User: The target is an ester cyclase from Pseudomonadota: MQANQHIIDQNRNTVERFLTGTHSKCIDDVDVIDDTVAPDINCHGFPGEPIVDHESYKGFFRSFRRRFSDMDWTVHALIADEQFVSARWEIQATFSSDFAGVKADGRRITFDGMVLYRMEDGLIAETWLHMNEMRLLREIGAIPAMAA
The starting minibinder is: GEELYEELVEAFKEVLERIAESHGKYFSDEFLENAAEFFAELILNYGGLSDDEKAKIAIKDFKENAPDDPDPDFYMDLGFILRFLLYLFFPPR

In silico complex, binder last:
């Protein structure tokens, strides 16, 4: 019982530190990846080039956060067991740099999603991202609000 | 059939042109046409892959054939829009 709870607490703590650092107001806090993510990370559901190591994972967050800055990050639910951590999240951010062919206009946008992490030895080893991309595209004006 | 293929090629080429312009990149019309044709063929012939997997293959092909390799921001934008176009043409049931 204590061994299981220790592992669960470790997994939860790793993911909480990862999410806080990668979604903080300070872009350099993505360096938390060095201490929270396995070196051969495997990511699913991320746009762009494959994420296969710490540097490509940091690169994703740096790129995404250049476009969507000043994040207000919210975790509405976080569930952990010995093997997995999952989060239901929400982001409010400023549309600060052009994205997906759309000119940035500096307005606040809101979008949400879910993520699942598989844990190994207290580190994130595999990620499944399910972002509400339709909502994001509507918020930035890439698609008409009435198209859906 | 042939009408869907042509529609996909036109849609993908327009996306490629828009993304290239926003990133200050130039690609010849022939290169973009060839890339768009690959994307359309990929989608029509590989129904067993997820939208994410198809977008990753499309990005890999583009990157391998691009005369001047764009930066990661280009590929994030491309991947995002490709997955959206796949949803529009082939929505889940």
């Amino acid at each position: 019982m204590q061994a299981n709870q220790h592992i669960i607490d470790q997994n939860r703590n790793t993911v909480e530190r990862f999410l806080t650092g990668t979604h903080s107001k300070c872009i350099d806090d993505v360096d938390v990846i060095d201490d929270t993510v396995a070196p051969d990370i495997n990511c699913h559901g991320f746009p762009g080039e494959p994420i296969v190591d710490h540097e490509s994972y940091k690169g994703f967050f740096r790129s995404f956060r250049r476009r969507f800055s000043d994040m207000d990050w919210t975790v509405h639910a976080l569930i952990a067991d010995e093997q997995f951590v999952s989060a239901r999240w929400e982001i409010q951010a400023t549309f600060s740099s052009d994205f997906a062919g759309v000119k940035a206009d500096g307005r606040r946008i809101t979008f949400d999603g879910m993520v699942l992490y598989r844990m190994e030895d207290g580190l994130i080893a595999e990620t499944w991202l399910h972002m509400n991309e339709m909502r994001l595209l509507r918020e930035i004006g890439a698609i008409p609000a009435m198209a859906a | 059939g042939e009408e869907l293929y042509e529609e996909l090629v036109e849609a993908f080429k327009e996306v490629l042109e828009r993304i290239a312009e926003s990133h200050g990149k130039y690609f010849s019309d022939e290169f973009l046409e060839n890339a768009a044709e690959f994307f359309a063929e990929l989608i029509l012939n590989y129904g067993g892959l997820s939208d994410d997997e198809k977008a990753k293959i499309a990005i890999k092909d583009f990157k391998e054939n691009a005369p001047d390799d764009p930066d990661p921001d280009f590929y994030m934008d491309l991947g995002f829009i490709l997955r959206f176009l796949l949803y529009l043409f082939f929505p889940p049931r």
Where do they meet?

Reply: The binder's fourth helix lies across a hydrophobic patch formed by target Pro47, Phe60, Phe64, Phe99, Met134 and Leu137. Target Arg66, Arg67 and Glu133 offer charges around it, and the binder's third helix meets the target loop from Gly45 to Pro50. All structures and outcomes here are model predictions, so experiments might show something different.

User: The first trial makes the binder edits Ser22→Thr, Lys56→His, Pro70→Val and Phe80→Ile. Would they impair recognition of the target?

Reply: No, predicted recognition improves, and this design becomes the incumbent. Thr22 rests against target Asp98 and Gly101, where serine only grazed Gly101. Ile80 keeps target Pro47, Phe99 and Glu133 but gives up Leu136 and Leu137. His56 retains target Pro50 without lysine's backbone hydrogen bonds, while binder Arg83 gains one to target Phe46. Val70 makes no lasting contact. No single edit can take the credit.

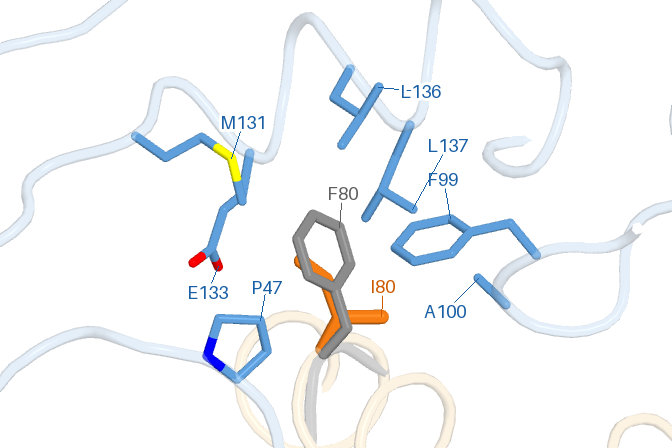
Phe80→Ile near target Pro47, Phe99 and Glu133, with the old side chain gray, the new one orange and target residues blue. Here and below, any dashes link polar atoms that lie close in one sampled model; some don't hold up in repeat predictions, and the text doesn't count them.

User: Do Ile59→Lys, Tyr75→Asn, Ile81→Trp and Phe84→Ile favour or disfavour binding?

Reply: They disfavour predicted binding, so the incumbent stays. Lys59 and Asn75 form hydrogen bonds to target Gly48 and Glu49, respectively. Trp81 reaches beyond target Ala100 to Leu137, Ala142 and Ile143, while Ile84 loses Ile143. Elsewhere, binder Asp52, His56 and Met76 lose contacts, which may outweigh the additions.

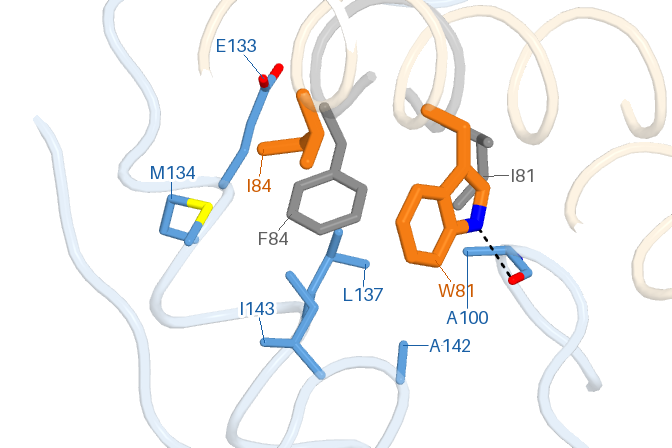
Phe84→Ile and Ile81→Trp near target Ala100, Met134, Leu137 and Ile143.

User: Sort Pro72→Asp with Tyr87→Phe: stronger binder, weaker binder or no change?

Reply: No change is predicted, and neither is kept. Phe87 lies on target Met134 as tyrosine did, suggesting the hydroxyl is dispensable. Asp72 brings a like charge near target Glu49, with no evident net cost.

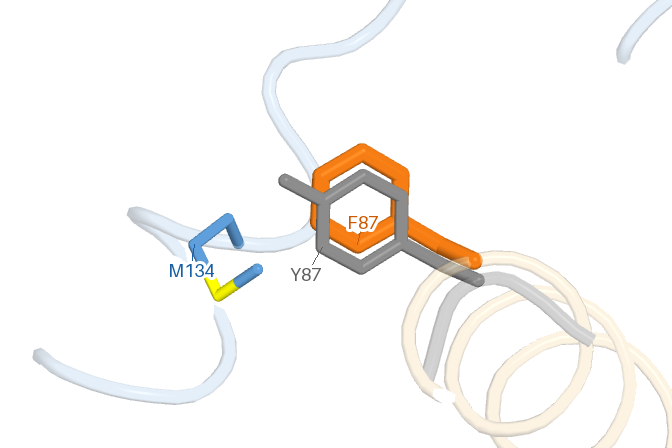
Tyr87→Phe beside target Met134.

User: Asp73→Glu with Ile80→Val would impair recognition. True?

Reply: True in the prediction, so both are dropped. Asp73 forms salt bridges with target Arg66 and Arg67. The longer glutamate keeps the Arg66 bridge but loses the bridge and backbone hydrogen bond to Arg67. Val80 trades contact with target Glu133 for Leu137. Aspartate's shorter reach may suit the arginine pair, though the valine could also contribute.

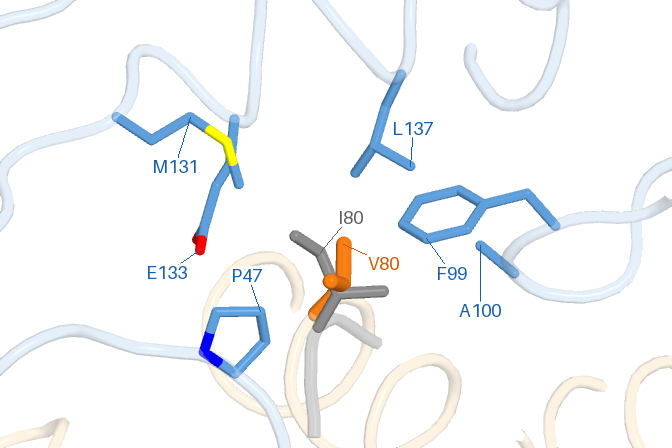
Ile80→Val near target Pro47, Phe99, Glu133 and Leu137.

User: How do Met76→Gln and Ile81→Leu bear on binding?

Reply: They neither help nor hurt predicted binding, and the incumbent stands. Gln76 keeps methionine's packing against target Pro47, Phe60, Phe64 and Phe99 and adds hydrogen bonds to Ser63 and Arg67. Those bonds may offset the cost of placing an amide among aromatic rings. Leu81 sits on target Ala100, as isoleucine did.

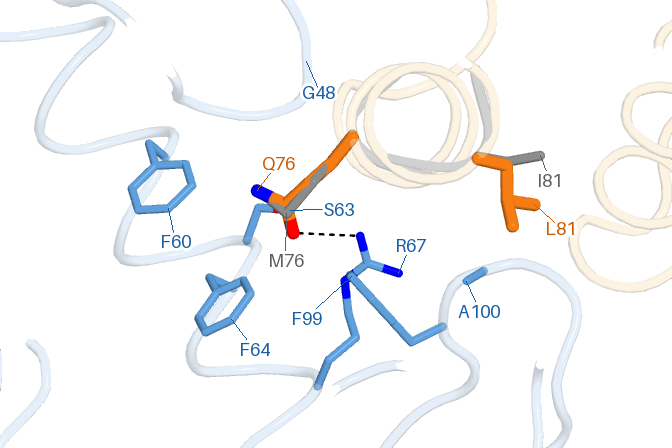
Met76→Gln and Ile81→Leu near target Phe60, Ser63, Phe64, Arg67 and Ala100.

User: Stronger, weaker or unchanged with His56→Lys and Phe84→Tyr?

Reply: Predicted binding is about the same, so neither carries forward. Lys56 recovers its hydrogen bonds to the backbone of target Phe46 and Gly48, while binder Arg83 loses its bond to Phe46, perhaps an even exchange. Tyr84 covers target Met134, Leu137 and Ile143 just as phenylalanine did.

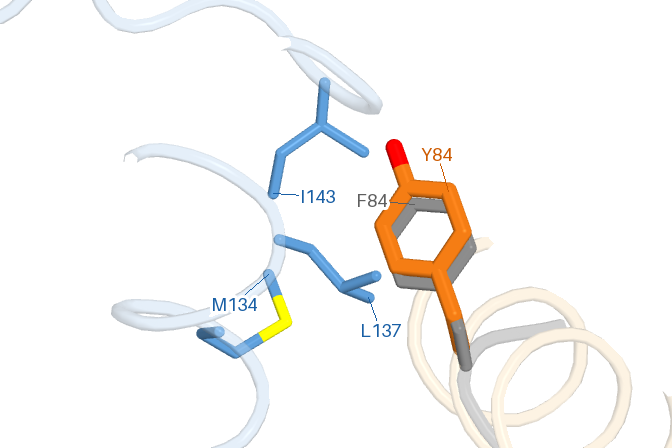
Phe84→Tyr against target Met134, Leu137 and Ile143.

User: Arg18→Ser, Asp77→Tyr, Ile80→Lys and Arg83→His would impair recognition. Is that so?

Reply: Yes, predicted recognition falls sharply, and the incumbent stays. The variant has no reliable placement on the target, so only the old contacts offer clues. Arg18 touched target Gly101, while Asp77 and Arg83 formed salt bridges with target Arg67 and Glu133. Removing both bridges and putting a charge where Ile80 met target Pro47 and Phe99 could plausibly undo the interface.

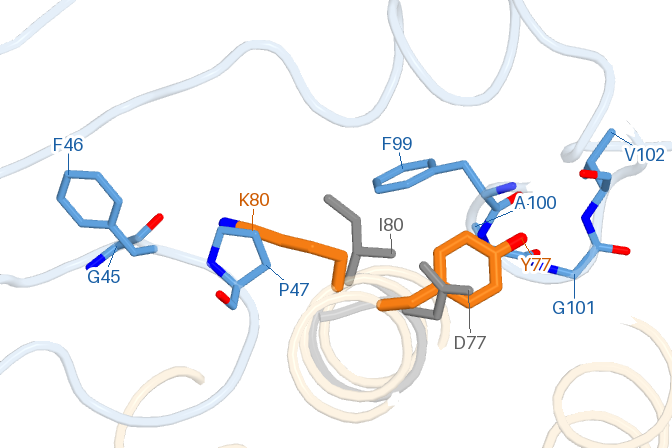
Asp77→Tyr and Ile80→Lys near target Pro47, Phe99 and Ala100, with the variant laid onto the earlier design's pose.

User: Comment on whether Ile19→Val, His56→Ser, Tyr75→Arg and Arg83→Lys favour binding.

Reply: They strongly disfavour it in the model, and none is kept. Lys83 preserves the salt bridge to target Glu133 and the bond to Gly45, but loses Phe46 and Pro47. Ser56 lets go of target Pro50, and binder Ile59 leaves target Gly48. Val19 remains marginal. Arg75 gains a salt bridge to target Glu49, which apparently cannot compensate for the looser hold on that loop.

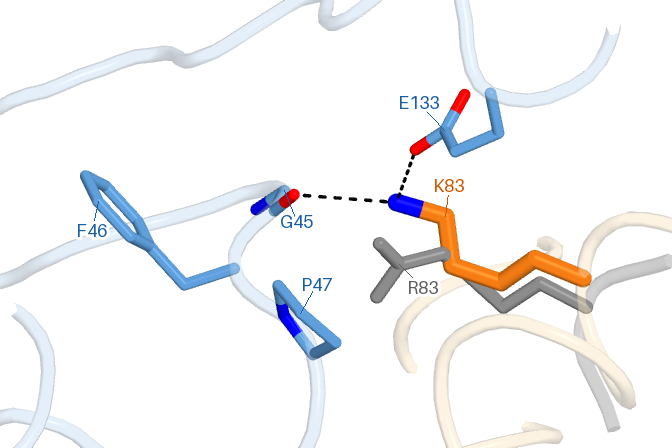
Arg83→Lys near target Gly45, Phe46, Pro47 and Glu133.

User: Which bin takes Tyr75→Asn with Phe84→Trp: stronger, weaker or no change?

Reply: Weaker, as predicted, so the incumbent remains. Asn75 still touches target Glu49 and adds a hydrogen bond to it. Trp84 meets the same target residues as phenylalanine: Met134, Leu137 and Ile143. These contacts do not explain the decline.

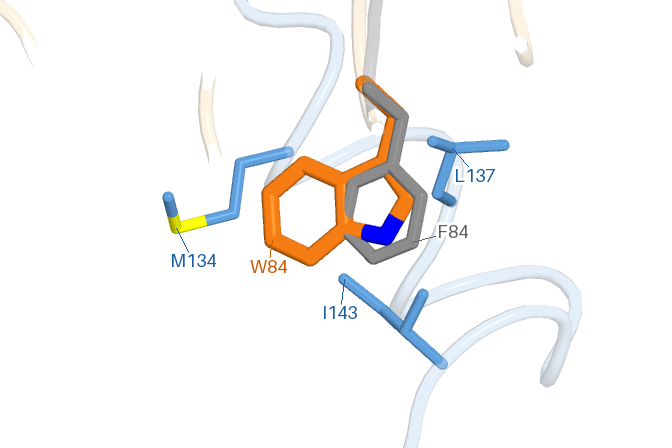
Phe84→Trp against target Met134, Leu137 and Ile143.

User: True or false: Asp73→Ser with Arg83→Glu would impair recognition.

Reply: True, predicted recognition suffers, and both are discarded. Ser73 only brushes target Ser63, Arg66 and Arg67, losing aspartate's hydrogen bonds and salt bridges. Glu83 loses the bonds to target Gly45 and Phe46 and faces Glu133 with a like charge. Both changes remove charge complementarity, a likely cause.

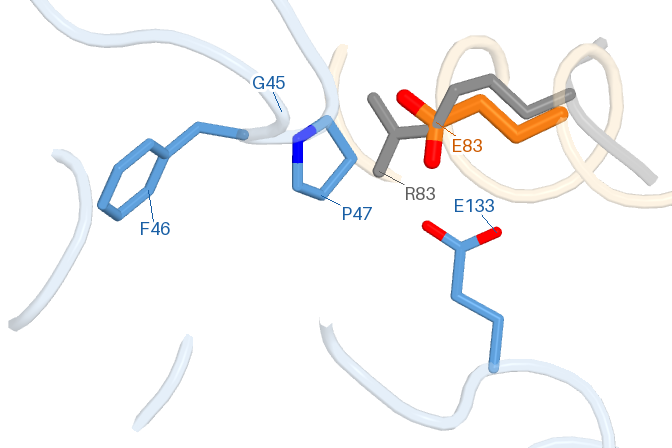
Arg83→Glu near target Gly45, Phe46 and Glu133.

User: Do Asp71→Glu, Met76→Gln, Asp77→Leu and Gly79→Phe help or hinder binding?

Reply: They greatly hinder predicted binding, leaving the incumbent in place. No dependable bound arrangement emerges. Asp71 had no stable contact and Gln76 was tolerated earlier, so suspicion falls on the others. Leu77 cannot form aspartate's salt bridge with target Arg67, and Phe79 may crowd target Pro47 and Gly48, which glycine just skimmed.

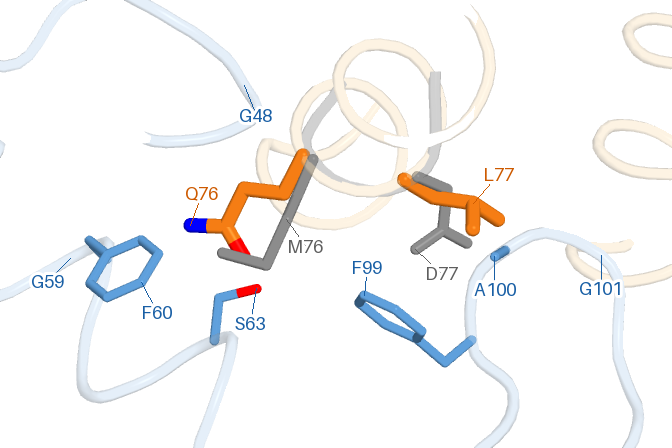
Met76→Gln and Asp77→Leu near target Phe60, Ser63, Phe99 and Ala100, with the variant laid onto the earlier design's pose.

User: Sort Gly1→Ser with Ile81→Gln: stronger, weaker or no change?

Reply: A stronger predicted binder, which becomes the incumbent. Gln81 keeps isoleucine's packing on target Ala100 and adds a hydrogen bond to its backbone. Binder position 1 makes no lasting contact either way, so glutamine is the likelier cause, although it is not tested alone. Trp81 also bonded there, but in a losing combination, so that bond is no guarantee.

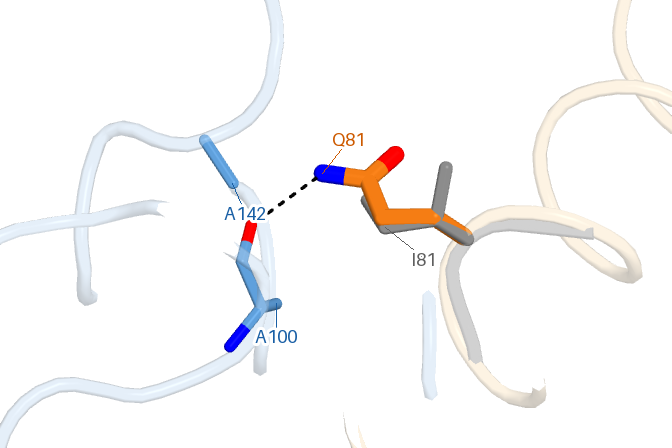
Ile81→Gln beside target Ala100 and Ala142.

User: Would Met76→Tyr, Asp77→Glu, Ile80→Leu and Tyr87→Leu impair recognition?

Reply: Yes, predicted recognition is severely impaired, and none is adopted. Tyr76 trades target Phe64 for Arg67, and Glu77 loses the Arg67 salt bridge despite gaining a bond to target Gly101. Leu80 loses target Ala100, and Leu87 slips off Met134. Binder Asp73, though unedited, loses bonds to target Ser63, Arg66 and Arg67, suggesting that the larger neighbours disturb its seating.

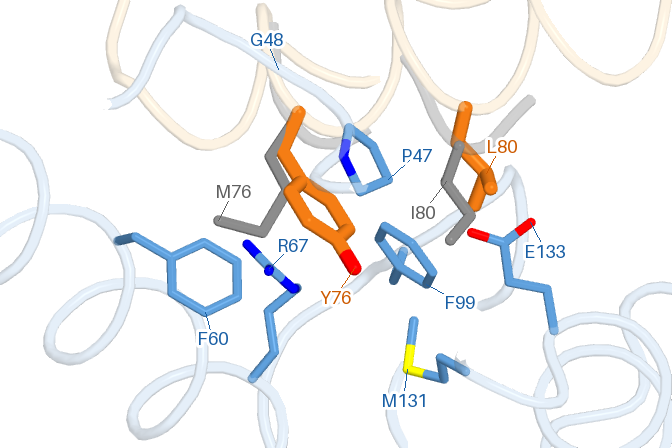
Met76→Tyr and Ile80→Leu near target Pro47, Phe60, Arg67 and Phe99.

User: Is Lys25→Val with Leu44→Arg favourable or unfavourable for binding?

Reply: Neither, in the prediction, and the incumbent is retained. These positions have no persistent contact with the target before or after, which probably explains the indifference.

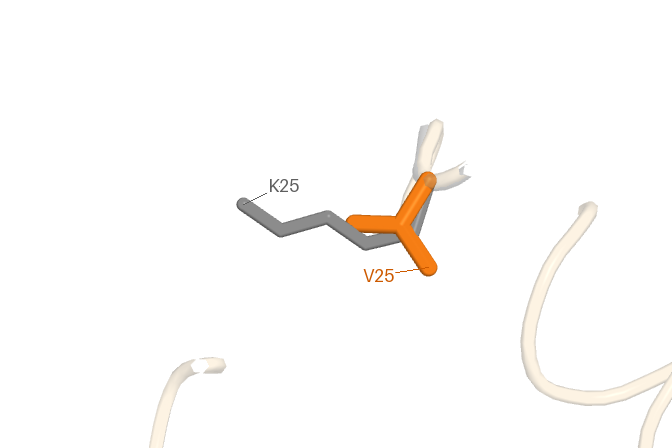
Lys25→Val, with no target residue close enough to be drawn.

User: Stronger, weaker or no change for Glu14→Lys, Leu49→Lys, Asp52→Glu and Ile80→Phe?

Reply: Predicted binding is weaker, so the incumbent holds. Neither lysine engages the target, and Glu52 keeps the bond to target Gly45 while adding contact with His44. Phe80 reaches target Phe64, Met131 and Leu136 but loses Ala100. Meanwhile binder Met76 loses target Pro47, and binder Arg83 loses its bond to target Phe46. The ring may crowd its neighbours, consistent with the first trial, though neither trial isolates it.

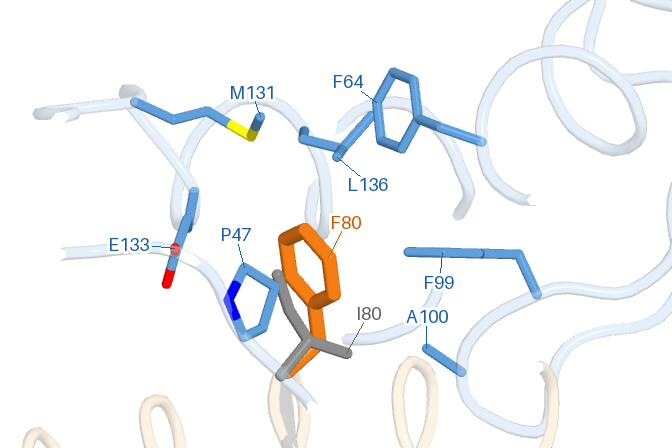
Ile80→Phe near target Pro47, Phe64, Phe99, Met131 and Leu136.

User: Which design comes out best overall?

Reply: The one carrying Gly1→Ser, Ser22→Thr, Lys56→His, Pro70→Val, Phe80→Ile and Ile81→Gln, which is predicted to bind better than the start and has a confidently modelled interface.
Its sequence is: SEELYEELVEAFKEVLERIAETHGKYFSDEFLENAAEFFAELILNYGGLSDDEKAHIAIKDFKENAPDDVDPDFYMDLGIQLRFLLYLFFPPR

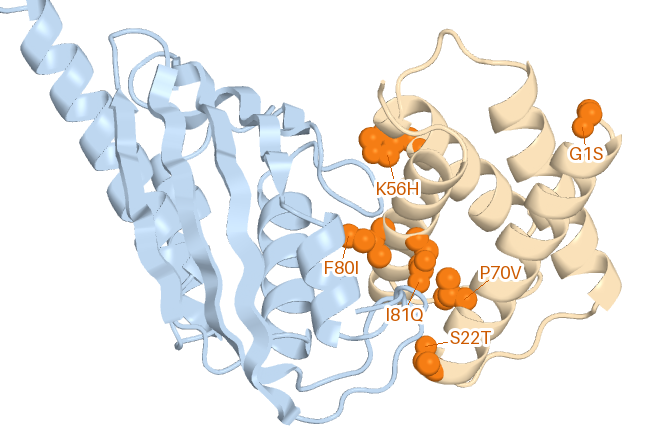
The whole final complex, with the target pale blue, the binder pale orange and side chains that differ from the start as orange spheres.

User: What does this target want from a binder?

Reply: The predictions favour a fourth helix with a snug hydrophobic centre and matched charges around it, though grouped edits make individual preferences inferences. Binder Asp73 and Asp77 suit the target's Arg66 and Arg67 patch. Binder Arg83 pairs with target Glu133 while bonding to the Gly45 and Phe46 backbone. Every variant replacing one of these fares worse, even with the charge preserved.

In the centre, the predictions favour flexible methionine at binder position 76, with glutamine tolerated, and isoleucine at 80, both against target Pro47 and Phe99. Phenylalanine or tyrosine suits binder positions 84 and 87, over target Met134. At the edges, binder Gln81 offers a hydrogen bond to target Ala100, while binder Tyr75 and histidine or lysine at 56 hold the target's Glu49 and Pro50 stretch.

The changes to avoid, judging by the combinations that lose, are bulky rings at binder positions 76, 77, 79 and 80, a charge at 80, an acid at 83 and asparagine at 75. Extra contacts appear to be worth little when they disturb those already in place.